# An antibody Fv against a DUF2188 domain-containing protein

The target is a DUF2188 domain-containing protein from Pseudomonadaceae: MWDESLTKRYHVSFVRDGREFEFEAEDESMSEARAWSHVARHLHIPTHDLRGYQKRYHTIRRNVEAHNVQDVSFRAVGAGD

The starting Fv, numbered sequentially along each chain, is: VH: QVQLQESGPGLVKPSETLSLTCTVSGFSMSENDIHWVRQAPGKGLEWLGVIDSKGLPDYNTPFTSRLTISVDTSKNQFSLKLSSVTAADTAVYYCARADNSYLDHWGQGTLVTVSS VL: EIVLTQSPDFQSVTPKEKVTITCRASQSVRPYLHWYQQKPDQSPKLLIKHASTLLSGIPSRFSGSGSGTDFTLTINSLEAEDAATYYCQQGISQRITFGQGTKLEIK

Predicted complex (target, then binder):
Amino acid sequence: MWDESLTKRYHVSFVRDGREFEFEAEDESMSEARAWSHVARHLHIPTHDLRGYQKRYHTIRRNVEAHNVQDVSFRAVGAGD
Amino acid sequence: QVQLQESGPGLVKPSETLSLTCTVSGFSMSENDIHWVRQAPGKGLEWLGVIDSKGLPDYNTPFTSRLTISVDTSKNQFSLKLSSVTAADTAVYYCARADNSYLDHWGQGTLVTVSS
Amino acid sequence: EIVLTQSPDFQSVTPKEKVTITCRASQSVRPYLHWYQQKPDQSPKLLIKHASTLLSGIPSRFSGSGSGTDFTLTINSLEAEDAATYYCQQGISQRITFGQGTKLEIK
């Protein structure tokens, strides 16, 4: 069982093919760069190379964009809910 | 709360190496890219390079042979070294934190003058 | 390298007037076009991210718009404290670039 006291919940939003989507994600700290990584995982777009190293954030963003995703954003669960 | 502070010598002699540090607080060094940008007196902003959250640098093309950007996480510091300086390297040097594609926090800048 | 060309380089402006600054990119950069304000002897300050999103605390008289290569920063009713140099910046990749800057002065 991992320690949930170190993570927070976020609403992560994106647009794909002109439609808006939102999901919840957990992270110890969130930023726009990390939100792109959460979208990648949500859509089953690889975030690690074949050797198991995590790809650089800008590479992850470009790969997600190649799947017609744009306008990635986030907000903390409970802030403004 | 997020803070970046550049420091280093204000005067460097021609042909020597300019060496600067950027001391950071209020965020995780392993989770943000840090960019170095300079500004010659009366001139615009010039991007020098970046070091990503994995410690891998990338440099603006004119500087690839002279510029080294590095990180020391134990000291909360990023470093810049620019070798073989000339008067053209006189500028205010900034470090700045990136989130994804934009620089959301900047240091105050430090002036480096290259002069005999 | 992605070149950003701002226009004008310099503008002297009467208070309360509308100011428009353009930034043209040599290739498409949307939405990764950002605007900064730099007052004399200060660090640049991020005003607008993603072409049109105002940062918290930025007055609503500032707005941004644009397409893939053509972007505009607008100040709808200029205030004296808006005298500064404005820069656009692209971040479509980690190799960012800045426009040459637009200096605004008060008449």

Every structure and every effect on binding described here comes from computation rather than experiment.

## The CDR3 loops and CDR-L1

Design 1 combines heavy-chain S101I in CDR-H3 with light-chain G91F in CDR-L3, and it scores far below the starting Fv, which serves as the template. In the template, heavy-chain S101 grazes target R61, and the backbone of light-chain G91 hydrogen-bonds to the same arginine. The variant cannot be placed reliably on the target. Its bulkier side chains may crowd this spot, though either mutation could be responsible.

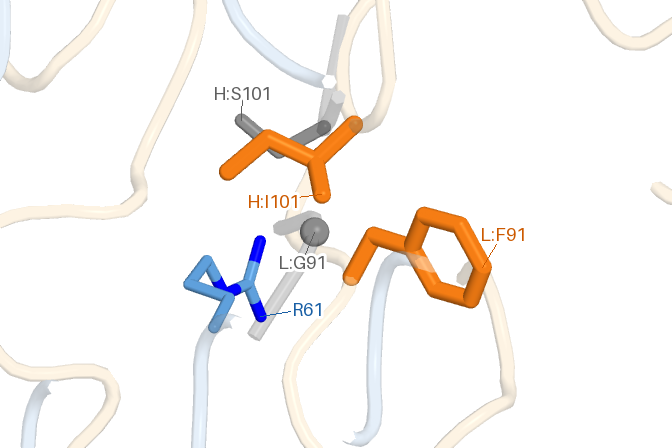
Light-chain G91F and heavy-chain S101I are laid onto the template's pose near target R61, with old side chains gray, new ones orange and target residues blue. Throughout, dashed lines are the polar contacts of just the one model drawn; the text follows the consensus of the predictions, so the two can differ.

Design 2, with heavy-chain N100D and light-chain Y32M, is predicted to bind much more weakly. Heavy-chain N100 hydrogen-bonds to target E32 and R61, while light-chain Y32, in CDR-L1, rests against target R61 and hydrogen-bonds to E65. No dependable complex emerges, but aspartate would bring a negative charge near target E32, and methionine lacks the tyrosine's hydroxyl.

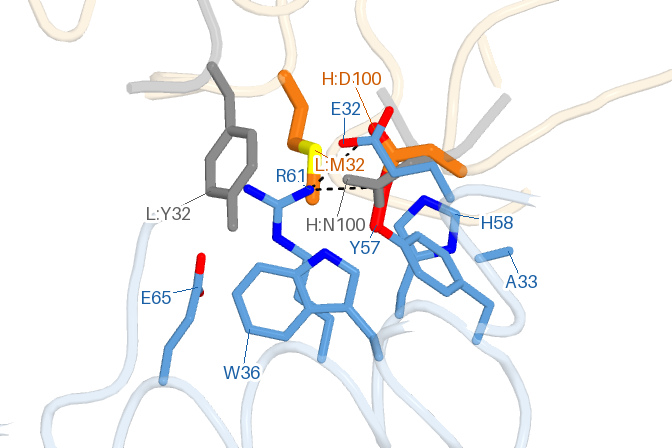
Heavy-chain N100D and light-chain Y32M appear with target residues including E32, R61 and E65.

Design 3 carries light-chain Y32H and Q94E, and its predicted affinity is much higher. Light-chain H32 keeps the packing against target R61 and the hydrogen bond to E65. In CDR-L3, light-chain E94 still lies against target H58, but it forms a salt bridge with R56 where glutamine made a hydrogen bond. This charge pairing is a plausible source of the gain, although it is not tested alone. Design 3 becomes the template.

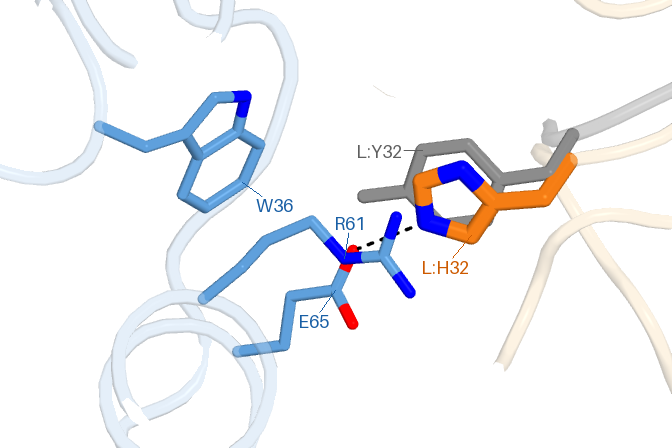
Light-chain Y32H is shown beside target W36, R61 and E65.

In design 4, heavy-chain D99F and S101T with light-chain I92N are predicted to impair binding severely. Heavy-chain D99 hydrogen-bonds to the backbone of target E32 and A33, which a phenylalanine side chain cannot do. The other mutations alter heavy-chain S101, close to target R61, and light-chain I92, which leans on target R62. The new arrangement is uncertain, so the lost aspartate is only a suspect.

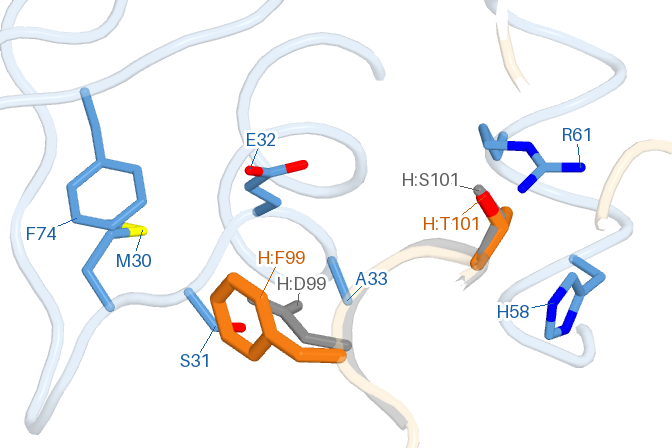
Heavy-chain D99F and S101T are overlaid on the template's pose near target S31, E32, A33 and R61.

## CDR-H1 and CDR-L3

Design 5 pairs heavy-chain D33S in CDR-H1 with light-chain I92D and scores far below the template. Light-chain D92 gains a salt bridge with target R62, and its backbone hydrogen bond moves there from R61. Heavy-chain position 33 loses a faint contact with target H58. Hydrogen bonds from heavy-chain E31 to target S29 and from heavy-chain N100 to target Y57 also disappear. The new salt bridge apparently does not make up for the changes around it.

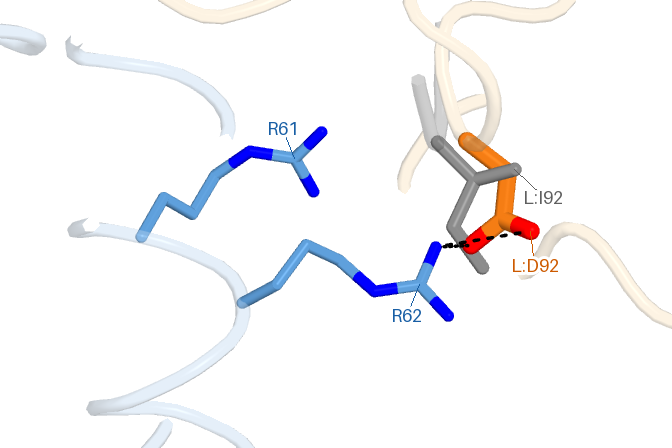
Light-chain I92D is drawn with target R61 and R62.

Heavy-chain E31Q and light-chain G91T, in design 6, are predicted to weaken binding greatly. The template's heavy-chain E31 hydrogen-bonds to target S29, but the variant yields no trustworthy structure for comparison. Since glutamine could still make such a bond, suspicion falls on the branched threonine beside target R61.

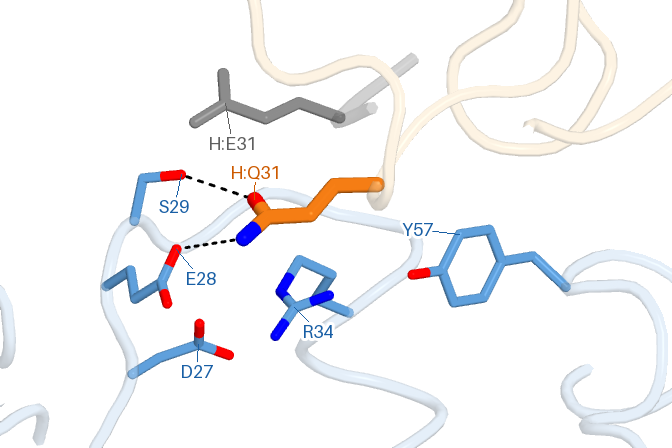
Heavy-chain E31Q appears among target residues including S29, R34 and Y57.

## CDR-H2 and the CDR3 loops

Design 7 introduces heavy-chain P57S and D99Y, and predicted affinity is much lower. Heavy-chain P57, in CDR-H2, has no stable contact with the target, though it may shape its loop. The variant's placement is unresolved. As in design 4, an aromatic ring may be a poor substitute for an aspartate that bonds to the target's backbone.

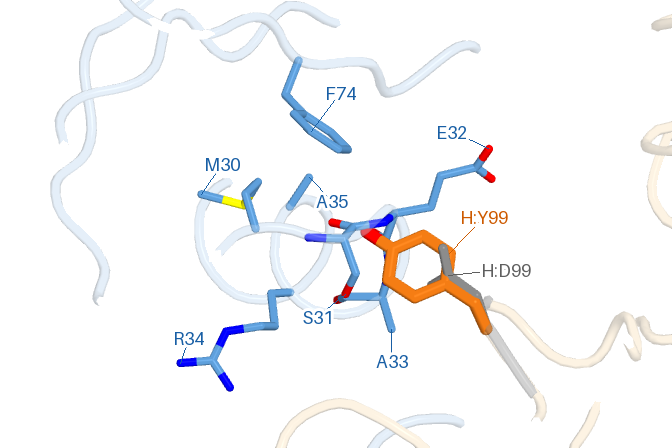
Heavy-chain D99Y is laid onto the template's pose near target S31, E32 and A33.

Design 8, with heavy-chain P57E and light-chain I92Q and S93T, is predicted to bind far more weakly. The Fv sits differently on the target, with the backbone of heavy-chain E57 hydrogen-bonded to target S31. Light-chain positions 92 and 93 leave target R61 and only brush Q54. With the whole pose changed, the loss cannot be traced to one mutation.

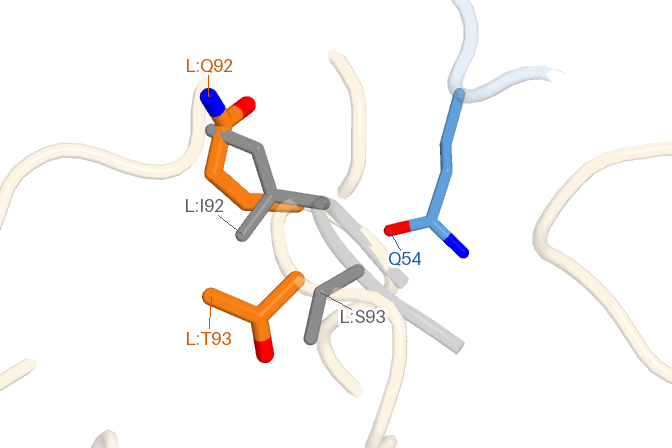
Light-chain I92Q and S93T are shown near target Q54, with the template laid onto the new pose.

With heavy-chain D58F and N100W, design 9 scores far below the template. Heavy-chain D58 only skims target R56, whereas heavy-chain N100 hydrogen-bonds to target E32, Y57 and R61. The variant has no reliable pose, but tryptophan is probably too large to take over the asparagine's role.

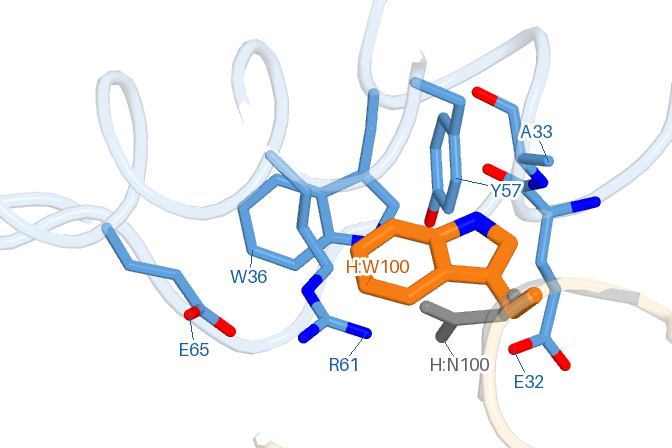
Heavy-chain N100W is overlaid on the template's pose among target E32, W36, Y57 and R61.

In design 10, heavy-chain D52Y and K54D are predicted to weaken binding sharply. Tyrosine removes the charge that pairs heavy-chain D52 with target R56, and aspartate replaces a long lysine that lies against target Q54. Either loss could matter, and the new contacts cannot be determined. Design 3 remains the template.

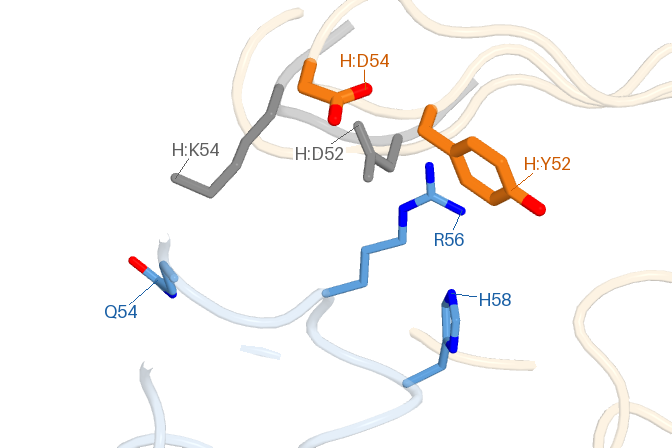
Heavy-chain K54D and D52Y appear with target Q54, R56 and H58.

## Around target E32, R56 and E65

Design 11 combines heavy-chain D99E with the light-chain reversion H32Y, and its predicted affinity is far lower. Heavy-chain E99 still reaches the backbone of target E32 and A33, and light-chain Y32 hydrogen-bonds to target R61 and E65. However, the pose shifts, and heavy-chain N100 loses its hold on target E32 and Y57. Glutamate's extra methylene may be enough to displace CDR-H3.

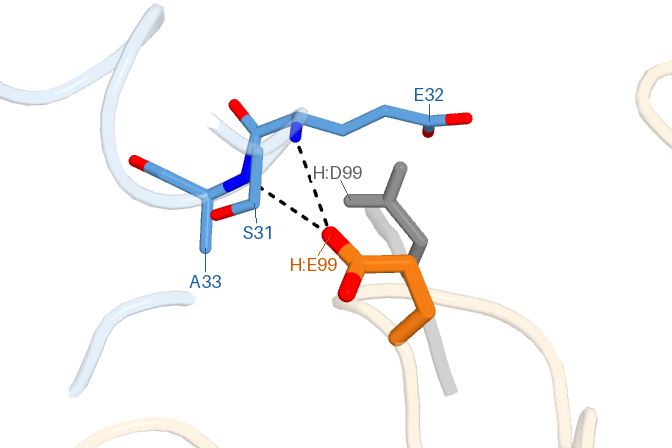
Heavy-chain D99E is shown against target S31, E32 and A33.

Design 12 joins light-chain H32Y to heavy-chain L56E and is predicted to bind more tightly. Where leucine hardly met target R56, heavy-chain E56 forms a salt bridge. Nearby, heavy-chain D52 gains packing against that arginine, and heavy-chain K54 hydrogen-bonds to the backbone of target Q54. Light-chain Y32 adds packing against target E65. Because designs 11 and 12 share this tyrosine, the gap between them points to their heavy-chain mutations. Design 12 becomes the template.

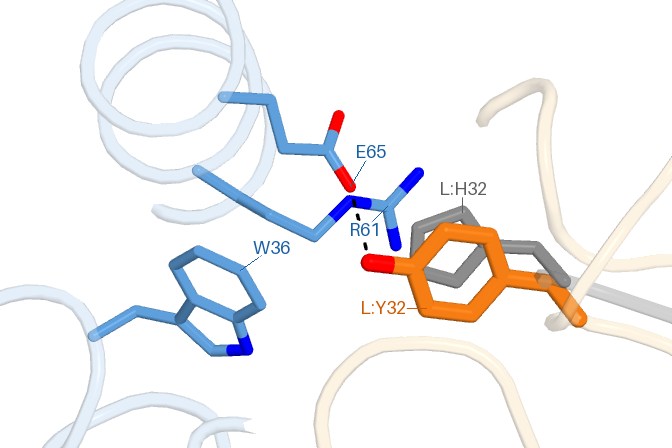
Light-chain H32Y is drawn beside target W36, R61 and E65.

In design 13, heavy-chain E31G and E56D with light-chain I92E are predicted to improve binding. Light-chain E92 keeps its backbone hydrogen bond to target R61 and adds one to H58, while light-chain R30 gains a salt bridge with target E65. Heavy-chain G31 gives up the bond to target S29, and heavy-chain D56 holds target R56 through a backbone hydrogen bond instead of a salt bridge. These mixed changes do not fully explain the gain. All three mutations pass into the template.

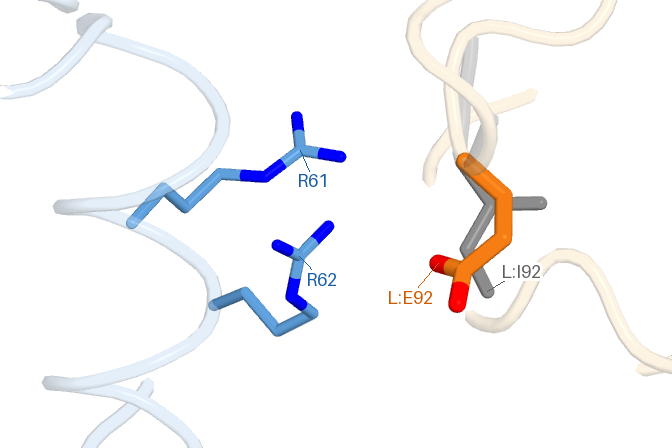
Light-chain I92E appears with target R61 and R62.

Design 14 carries heavy-chain Y102K with light-chain Y32H and G91S, and it scores below the template. Heavy-chain K102 trades the tyrosine's hydrogen bond and packing with target E32 for a salt bridge. Light-chain H32 no longer packs against target E65, while light-chain S91 keeps the backbone bond to target R61. Light-chain K49 already pairs with target E32, so another lysine may add less than the lost packing costs.

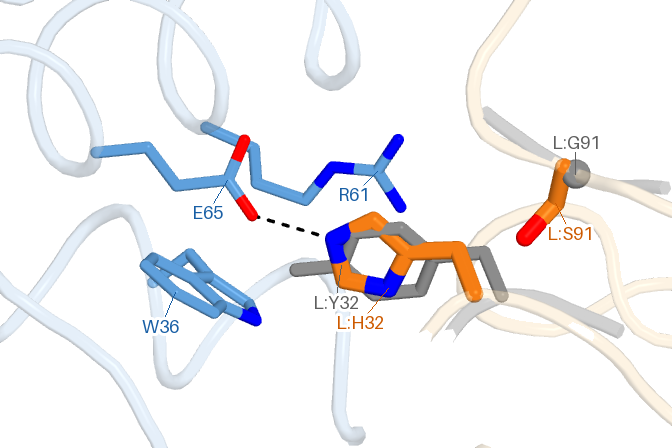
Light-chain Y32H and G91S are shown near target W36, R61 and E65.

Heavy-chain N100Y and light-chain E94R, in design 15, are predicted to impair binding greatly. Heavy-chain Y100 lies against target A33, Y57, H58 and R61 but no longer bonds to E32. Light-chain R94 puts a positive charge beside target R56, which switches its salt bridge from heavy-chain D52 to heavy-chain D58. Repulsion and lost polar contacts probably outweigh the extra packing.

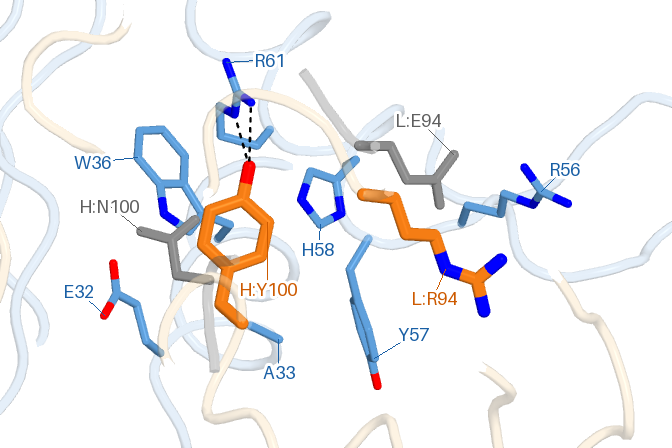
Heavy-chain N100Y and light-chain E94R appear with target residues including E32, R56, H58 and R61.

## The whole interface

Design 13 is the best overall, with a predicted affinity far higher than the start's and a confidently modelled interface. It differs from the start by heavy-chain E31G and L56D and light-chain I92E and Q94E.

Its sequence is: VH: QVQLQESGPGLVKPSETLSLTCTVSGFSMSGNDIHWVRQAPGKGLEWLGVIDSKGDPDYNTPFTSRLTISVDTSKNQFSLKLSSVTAADTAVYYCARADNSYLDHWGQGTLVTVSS VL: EIVLTQSPDFQSVTPKEKVTITCRASQSVRPYLHWYQQKPDQSPKLLIKHASTLLSGIPSRFSGSGSGTDFTLTINSLEAEDAATYYCQQGESERITFGQGTKLEIK

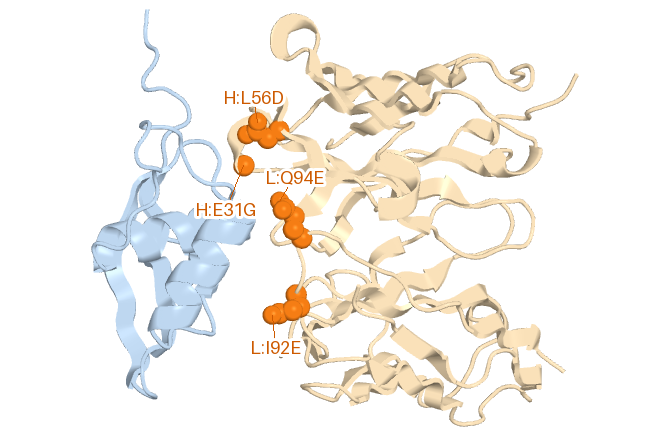
The final complex shows the target in pale blue and the Fv in pale orange, with side chains that differ from the start as orange spheres.

The predictions favor acidic residues around target R56, with salt bridges from heavy-chain D52 and light-chain E94 and a further acid at heavy-chain position 56. At target E32, they favor the short polar side chains of heavy-chain D99 and N100, supported by heavy-chain Y102 and light-chain K49 and H50. Target R61 is held by heavy-chain N100 and the backbone of light-chain G91 and E92. A ring that can hydrogen-bond at light-chain position 32, tyrosine or histidine, spans target R61 and E65, and light-chain R30 pairs with that glutamate.

The predictions argue against enlarging heavy-chain D99, placing bulk or negative charge at heavy-chain position 100, putting a large or branched residue at light-chain position 91, and bringing positive charge near target R56. Every design changes several residues, so these preferences are inferences. A new salt bridge is best judged together with the contacts it displaces.